# Binder changes at the surface of a bacterial four helix bundle protein

The target was a bacterial four helix bundle protein.

Target sequence: MDFEQLDVWKRSARLSAELYRHFADSRDFGFKDQITRSGLSVPSNIAEGMARLTIRDRTKFLYIAKGSCAELRTQVYIGMEIGYIEREKGNLWVVETKNIAAMLTGLIRKQSDFG

Starting binder sequence: MSSDPYGDGDSDMTDEEFELFGSAFRKMVRLKRSVDDDEEASRAIRDAMDDFFSEFVRLLASGGSSREDLERAADDAISTARRAARRARRR

Computed backbone of the complex, before any changes:
Amino acid sequence: MDFEQLDVWKRSARLSAELYRHFADSRDFGFKDQITRSGLSVPSNIAEGMARLTIRDRTKFLYIAKGSCAELRTQVYIGMEIGYIEREKGNLWVVETKNIAAMLTGLIRKQSDFG
Amino acid sequence: MSSDPYGDGDSDMTDEEFELFGSAFRKMVRLKRSVDDDEEASRAIRDAMDDFFSEFVRLLASGGSSREDLERAADDAISTARRAARRARRR
């Protein structure tokens, strides 16, 4: 299955693009680097997993992507609290990270065949 | 207005752009697998994958990016990944 056609990959890639755009002018290089790296890690690990030859390797990377998604959600909450992310946009991003995580859970279950 | 469905409904990446991105990512993943035992090479290839995605996103965000620009970014990233893999095997 080509990852480019997966809705979860497309949505995570779009979210990563929004993060890069939002933080392009940020002078807090530490926070910017962490949140954009976490965001990019989600579609990167989905792509890597789906390109692997075994179900075991695929599942490993899909779990890593899910973990990166949770890390990103935490950073979005922090960004909202410290004023780097507007409340309305941050809430949309939080919802999207939850949606992506749910889609990853479903994909993992389908790959492991109830394993 | 919200996140920008409004400039034109087609500001999202096209299937061709996604396929180009995916093809490049897939090649770099194969290279990374070939050097999983070499931490330095594996990290260099992962950095190339991350740099490629960052550049790809920036080109899309700048508007009017051509397929040629995206292909060039992909080729550069793949070349970087190949050099890292070759270094791990014989240097």

All structures and binding effects described here were computed, and none was measured experimentally.

## The two contacting helices

The first mutant carried histidine in place of Glu19 and lysine in place of Arg33, both in binder helix 1. Glu19 had grazed target Glu4, and Arg33 had rested against target Arg52 and Leu53. With these changes in place, the binder was predicted to match the starting design, which remained the template for further changes. His19 still grazed Glu4, and Lys33 only brushed Arg52 and Leu53, suggesting that close packing there mattered little.

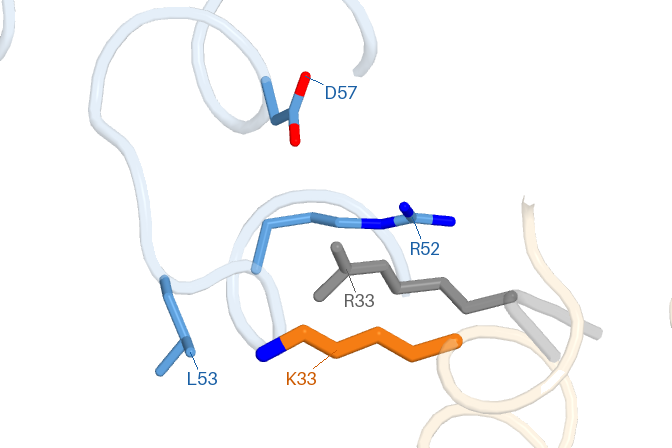
Lysine in place of binder Arg33 near target Arg52, Leu53 and Asp57, with the old side chain gray, the new one orange and target residues blue. The close-ups each come from a single predicted structure, whose polar contacts are dashed; a bond that most other predictions lack is treated as absent in the text.

In helix 2, glutamate was put in place of Phe53, which had packed against target Ala13, Ser16, Leu40 and Pro43, and tyrosine in place of Ser54, which had skimmed target Tyr20. Judged against the template, the pair conferred no change in predicted binding and was not kept. Glu53 lay against target Leu40 and hydrogen-bonded to Ser44, perhaps offsetting the lost ring, while Tyr54 found no lasting partner. Binder Phe25 exchanged its contact with target Ser44 for one with Glu48.

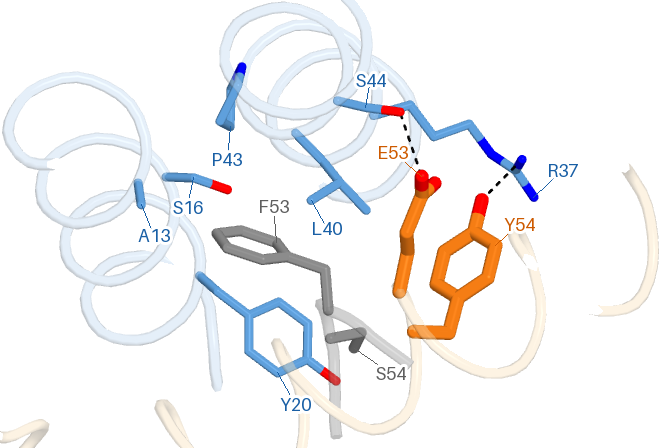
Glutamate and tyrosine in place of binder Phe53 and Ser54, with target Ala13, Ser16, Tyr20, Arg37, Leu40, Pro43 and Ser44.

The next mutant had leucine in place of Phe25, tyrosine in place of Val29 and glutamine in place of Ala61. Phe25 had contacted target Phe3, Ser44 and Ala47, Val29 had met Glu48 and Ala51, and Ala61 had just reached Arg21. Here the changes lowered predicted binding sharply and were discarded. No reliable binding geometry emerged. Reduced packing at position 25 or crowding at 29 may have contributed.

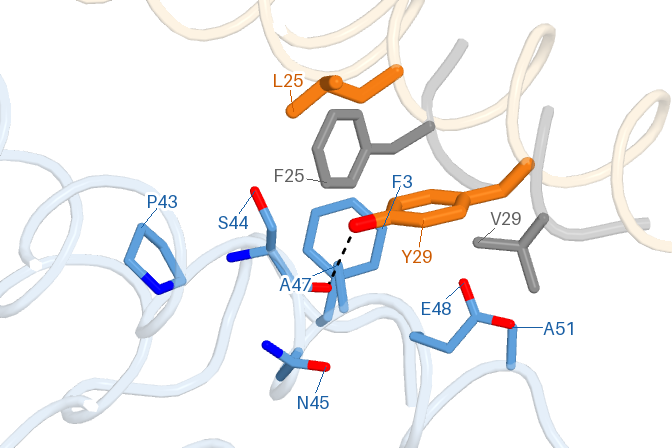
Leucine and tyrosine in place of binder Phe25 and Val29, with target Phe3, Pro43, Ser44, Asn45, Ala47, Glu48 and Ala51.

Tyrosine in place of Asp12, in the binder's N-terminal loop, was combined with arginine in place of Phe53. Asp12 had formed a salt bridge with target Arg14, and Phe53 had covered the patch around target Leu40. The predicted outcome was a large loss of affinity, and the template stood. The binder could not be placed with confidence. Losing the ion pair or fitting a long cation into that patch could have been responsible.

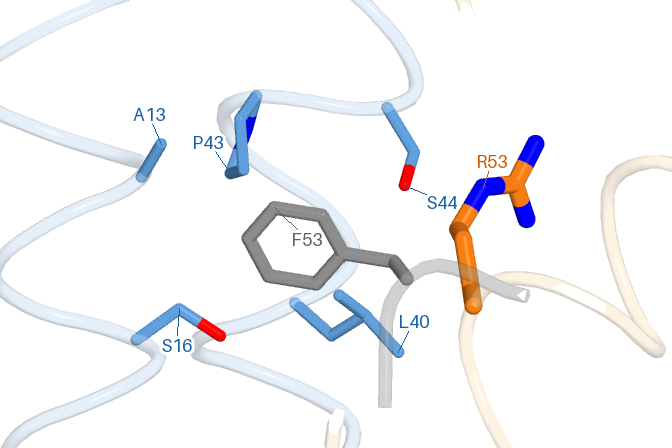
Arginine in place of binder Phe53, with target Ala13, Ser16, Leu40, Pro43 and Ser44.

Another mutant carried tyrosine in place of both Glu19, at the fringe near target Glu4, and Phe53, on the Leu40 patch. When binding was modelled, the result was a loss relative to the template, so neither change was kept. Its position on the target was uncertain. The added hydroxyl at position 53 may have fitted poorly, although Tyr19 could also have been the cause.

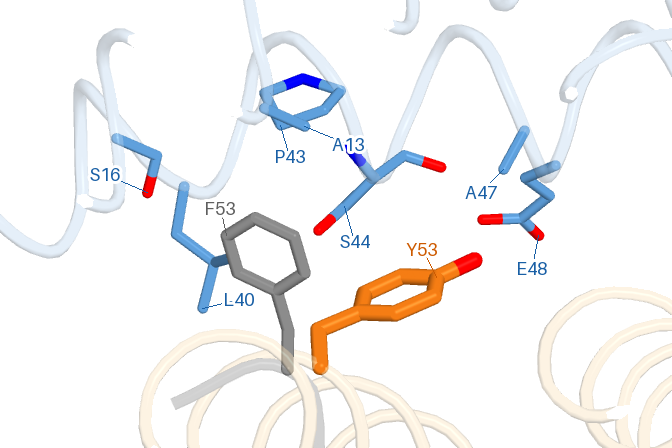
Tyrosine in place of binder Phe53, with target Ala13, Ser16, Leu40, Pro43, Ser44, Ala47 and Glu48.

Asparagine in place of Phe21, which had leaned on target Phe3 and Trp9, was paired with alanine in place of Phe53, the ring facing target Leu40. Predicted binding went far down against the template, and the mutant was dropped. No dependable arrangement was found, probably because both helices gave up a large nonpolar side chain at once.

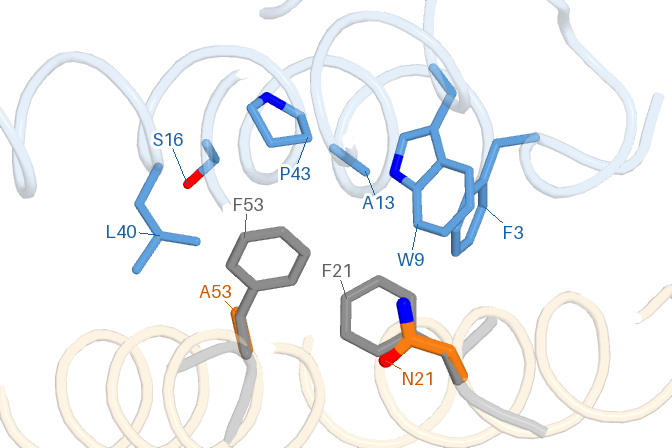
Asparagine and alanine in place of binder Phe21 and Phe53, overlaid on the template's pose, with target Phe3, Trp9, Ala13, Ser16, Leu40 and Pro43.

Tyrosine was then tested alone in place of Val57, a helix 2 residue that had nestled against target Ala17 and Tyr20. With it in place, the binder was predicted to underperform the template, and valine was retained. The complex was poorly defined, but a site suited to compact valine plausibly lacked room for the ring.

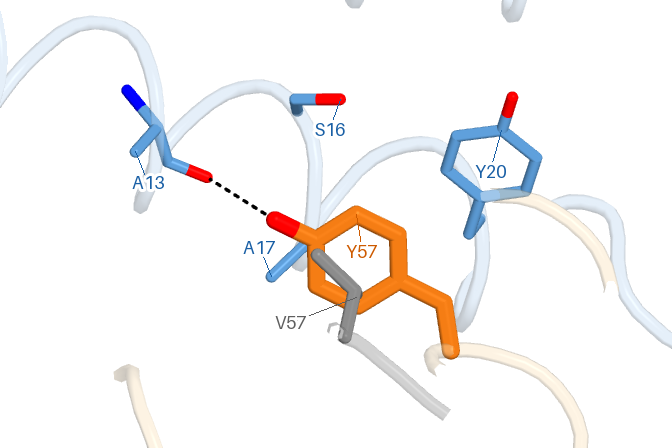
Tyrosine in place of binder Val57, with target Ala13, Ser16, Ala17 and Tyr20.

The following mutant combined proline in place of Ser23, histidine in place of Asp50 and valine in place of Ala85. Ser23 had made a backbone hydrogen bond to target Glu4, Asp50 had skirted target Leu40 and Ser44, and Ala85, in helix 3, had no regular target contact. Judged against the template, these changes conferred greatly improved predicted binding, and the mutant became the new template.

His50 hydrogen-bonded to target Tyr20 and packed against Tyr20 and Arg37, while Pro23 only grazed Glu4 and Val85 stayed out of contact. The binder also shifted: its Asp12 switched from target Arg14 to Arg21, its Met13 gained a backbone hydrogen bond to Arg14, and its Lys32 no longer sat near the like-charged target Arg52. A ring able to both pack and hydrogen-bond was a plausible contributor, though no change was tested separately.

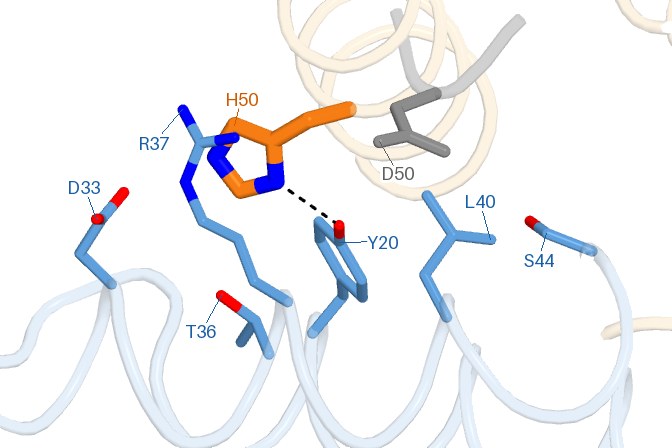
Histidine in place of binder Asp50, with target Tyr20, Asp33, Thr36, Arg37, Leu40 and Ser44.

## The N-terminal loop and neighboring helix positions

In helix 1, glutamate was put in place of Phe18 and isoleucine in place of Arg33. Phe18 had spanned target Trp9, Lys10, Ala13 and Arg14, and Arg33 had hydrogen-bonded to the backbone of target Ala51. Here the pair lowered predicted binding and was set aside. Glu18 held no stable contact, and Ile33 packed against target Glu48 and Arg52 without the hydrogen bond. The binder moved, and its loop lost the links to target Arg14 and Arg21. Removing the nonpolar cover from Trp9 may have loosened this end.

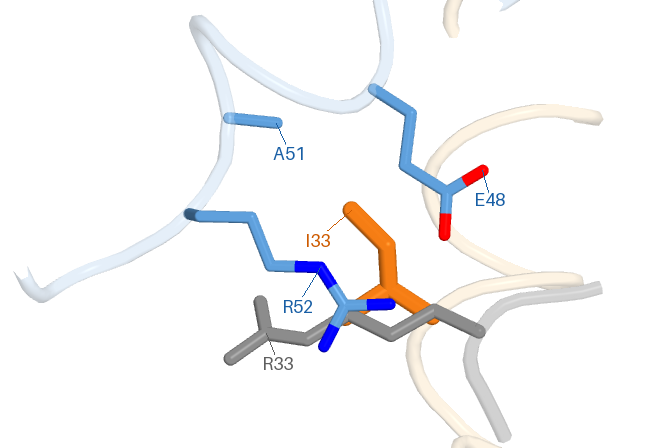
Isoleucine in place of binder Arg33, with target Glu48, Ala51 and Arg52.

Threonine in place of Ser11, phenylalanine in place of Lys32 and leucine in place of Phe53 came next. Ser11 had lightly touched target Arg14, Lys32 had formed a salt bridge with Glu48, and Phe53 now lay against Ser16, Ala17, Tyr20 and Leu40. The predicted outcome was a large loss of affinity, leaving the template as it was. No convincing complex emerged, and the lost ion pair and altered packing at position 53 were both possible causes.

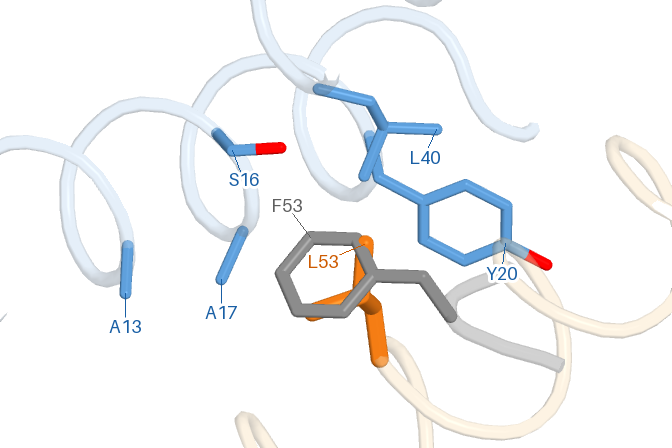
Leucine in place of binder Phe53, with target Ala13, Ser16, Ala17, Tyr20 and Leu40.

Leucine was introduced alone in place of Met13, a loop residue whose backbone had hydrogen-bonded to target Arg14. When binding was modelled, the result was a gain over the template, and the change was carried forward. Leu13 packed against target Ala13, Arg14 and Ala17. Its branched, less flexible side chain probably suited the shallow nonpolar surface left by those alanines.

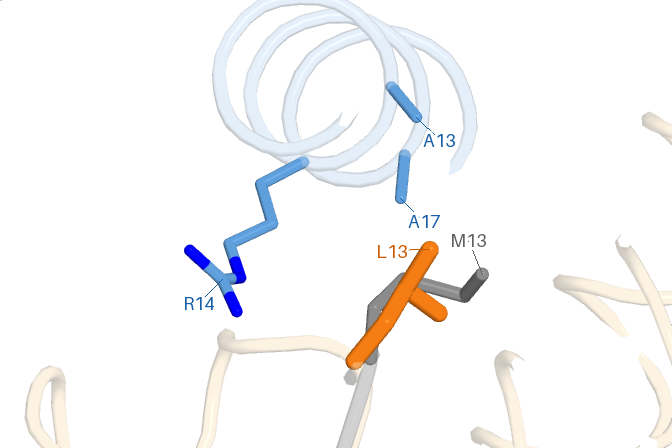
Leucine in place of binder Met13, with target Ala13, Arg14 and Ala17.

The next mutant had proline in place of that Leu13, leucine in place of Phe21 and glycine in place of Ser54. Leu13 had covered target Ala13, Arg14 and Ala17, Phe21 had contacted Trp9, and Ser54 had rested on Tyr20. Predicted binding went up against the template, and all three changes were adopted. Pro13 made a backbone hydrogen bond to target Arg14, Leu21 still met Trp9, and Gly54 scarcely reached Tyr20. Proline may have steadied the loop, but the contacts did not readily explain the gain.

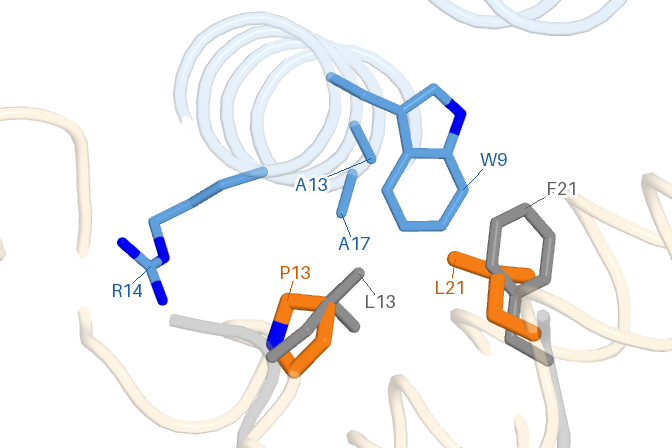
Proline and leucine in place of binder Leu13 and Phe21, with target Trp9, Ala13, Arg14 and Ala17.

## The central face and its charged rim

Serine in place of Val29, which had packed against target Ala47 and Glu48, was combined with isoleucine in place of Phe53, which had faced target Ser16, Ala17, Tyr20 and Leu40. With these in place, the binder was predicted to fall far short of the template, and neither was kept. Its placement was unreliable. Polar serine may have suited its site poorly, or isoleucine may have reproduced neither phenylalanine's packing nor glutamate's hydrogen bond.

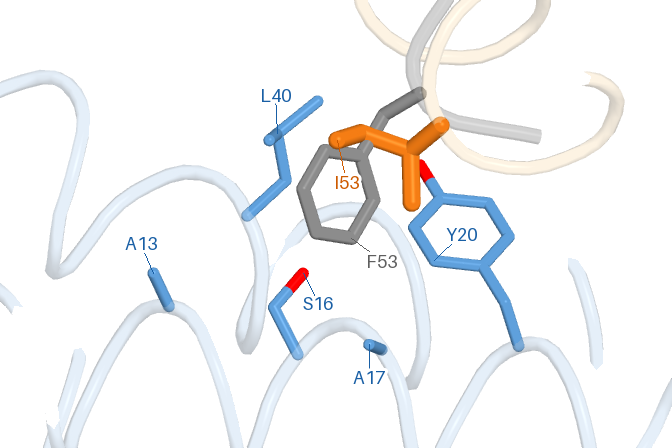
Isoleucine in place of binder Phe53, with target Ala13, Ser16, Ala17, Tyr20 and Leu40.

In helix 1, glutamate was put in place of Asp15, which had barely reached target Lys10, and alanine in place of Val29, beside target Ala47 and Glu48. Judged against the template, the pair conferred improved predicted binding and was retained. Glu15 formed a salt bridge with Lys10, presumably through its longer reach, and Ala29 still touched Glu48. Binder Pro13 gained contact with target Ala17 and His50 hydrogen-bonded to target Asp33, while Leu21 left Trp9. The two changes' contributions could not be separated.

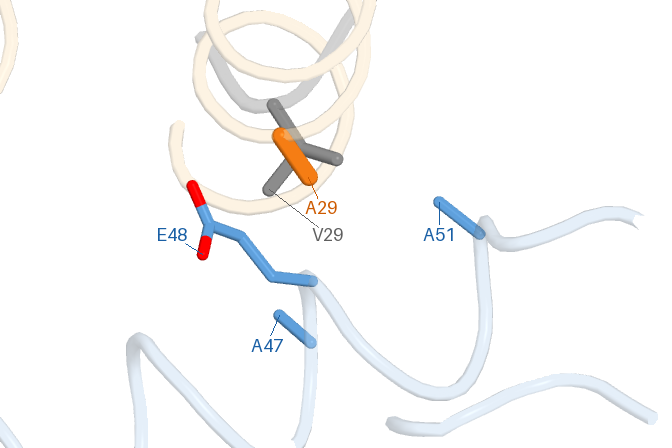
Alanine in place of binder Val29, with target Ala47, Glu48 and Ala51.

Another mutant carried asparagine in place of Phe25, glutamate in place of Ala29 and phenylalanine in place of His50. Phe25 had lain among target Phe3, Trp9, Leu40, Pro43, Ser44 and Ala47, and Ala29 against Glu48. His50 had packed on target Tyr20 and Arg37 and hydrogen-bonded to Tyr20 and Asp33. Here the changes lowered predicted binding steeply and were rejected.

The binder shifted, leaving Asn25 against only target Phe3, Glu29 against Ala51, and Phe50 against Leu40 and Ser41. Lost nonpolar packing, lost hydrogen bonds and a new acid near target Glu48 could each have contributed.

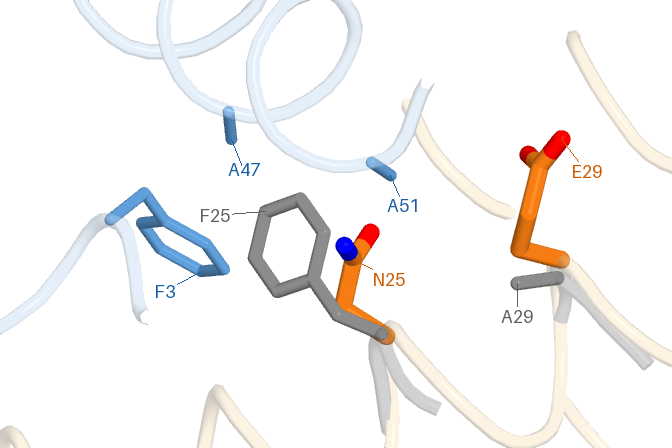
Asparagine and glutamate in place of binder Phe25 and Ala29, with the template overlaid on the mutant's pose and target Phe3, Ala47 and Ala51 drawn.

Proline was tested in place of Asp36, which had formed a salt bridge with target Arg52 from the loop after helix 1. The predicted outcome was no change in affinity, and aspartate stayed. Pro36 made no persistent target contact, suggesting that this peripheral ion pair contributed little.

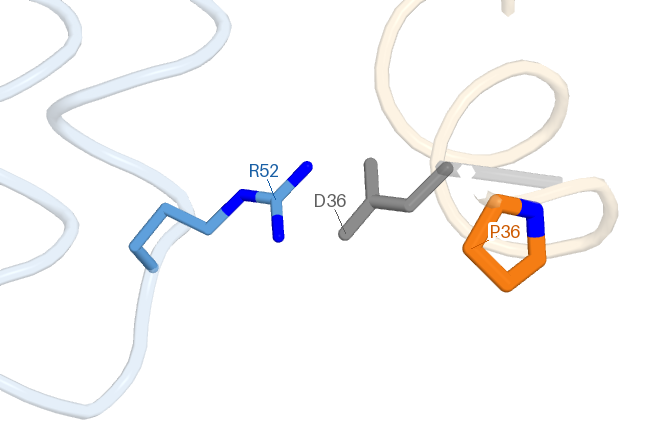
Proline in place of binder Asp36, with target Arg52.

Leucine was put in place of both Pro13, which had touched target Ala17, and Phe18, which had contacted target Trp9, Ala13 and Arg14. When binding was modelled, the result was a gain over the template, which this mutant replaced. Leu13 packed against target Ala13, Arg14 and Ala17 and made a backbone hydrogen bond to Arg14. Leu18 lay against Trp9 and Lys10, and binder Glu15 added a salt bridge to Arg14. The smaller residue at 18 may have made room for its neighbors, though it was not tested alone.

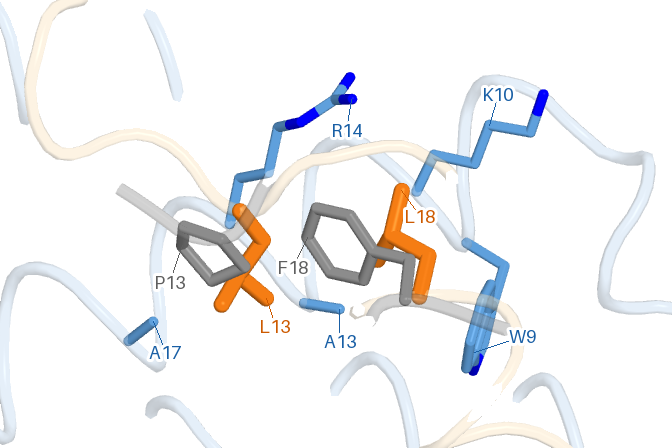
Leucine in place of binder Pro13 and Phe18, with target Trp9, Lys10, Ala13, Arg14 and Ala17.

In helix 2, glutamine was put in place of Met49, which had only brushed target Leu40 and Ser44. Predicted binding was flat against the template, and methionine was kept. Gln49 hydrogen-bonded to Ser44, but binder Lys32 lost its salt bridge with target Glu48, and the two effects may have cancelled.

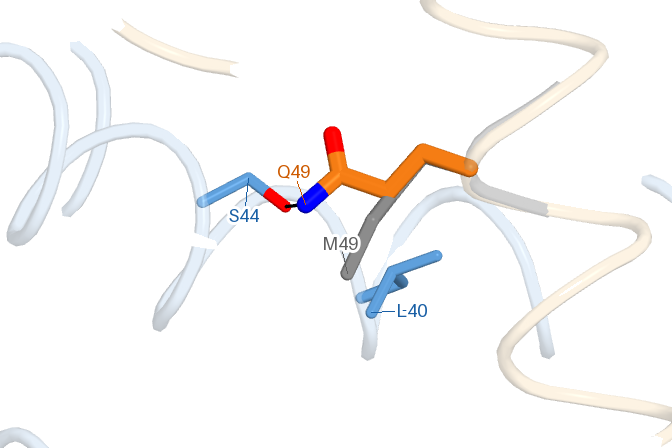
Glutamine in place of binder Met49, with target Leu40 and Ser44.

Serine in place of Thr14, a loop residue grazing target Arg14, was paired with alanine in place of Gly54, just within reach of target Tyr20. With these in place, the binder was predicted to match the template, which was left unchanged. Ser14 remained marginal, Ala54 packed against Tyr20, and binder Ser11 lost a backbone hydrogen bond to target Arg21. Any benefit from the added methyl group was apparently small or offset.

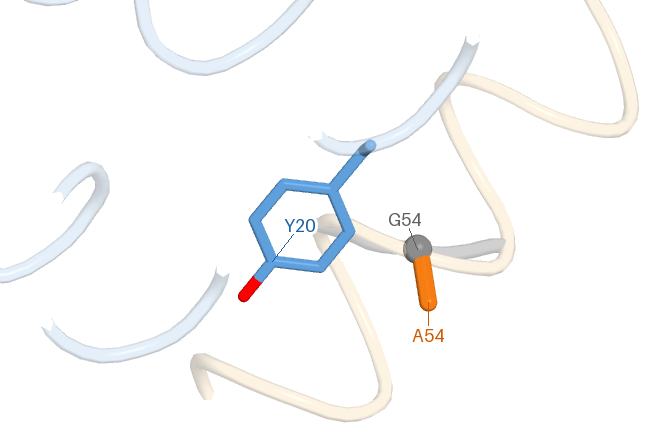
Alanine in place of binder Gly54, with target Tyr20.

## The interface as a whole

The best design carried Leu13, Glu15, Leu18, Leu21, Pro23, Ala29, His50, Gly54 and Val85. It was predicted to bind far better than the starting design, with a confidently modelled interface.

Final binder sequence: MSSDPYGDGDSDLTEEELELLGPAFRKMARLKRSVDDDEEASRAIRDAMHDFFGEFVRLLASGGSSREDLERAADDAISTARRAVRRARRR

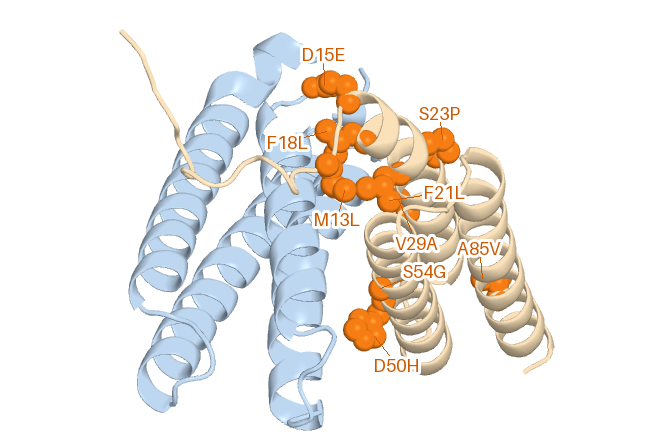
The whole final complex, with the target pale blue, the binder pale orange and side chains that differ from the start shown as orange spheres.

The predictions favored a nonpolar center, with binder Phe25 against target Phe3, Trp9, Leu40, Pro43, Ser44 and Ala47, and binder Phe53 and a compact Val57 around target Ala17 and Tyr20. Beside this, they favored a ring capable of hydrogen bonding at position 50, facing target Tyr20, Asp33 and Arg37. Leucines at binder positions 13 and 18 suited the target surface from Trp9 to Ala17, and a small nonpolar residue suited position 29.

Complementary charges lined the rim. Binder Glu15 paired with target Lys10 and Arg14, binder Arg26 with target Asp2 and Glu4, binder Lys32 with target Glu48, and binder Asp47 with target Arg37. Binder positions 36, 49 and 54 appeared tolerant.

The predictions argued against a bulky ring at binder position 57. Less directly, since these changes came in combinations, they disfavored replacing Phe25 or His50, an acid at 18, and large or polar residues at 29. Phe53 was the safer choice at its position, as every mutant replacing it lost predicted binding except the one pairing Glu53 with Tyr54.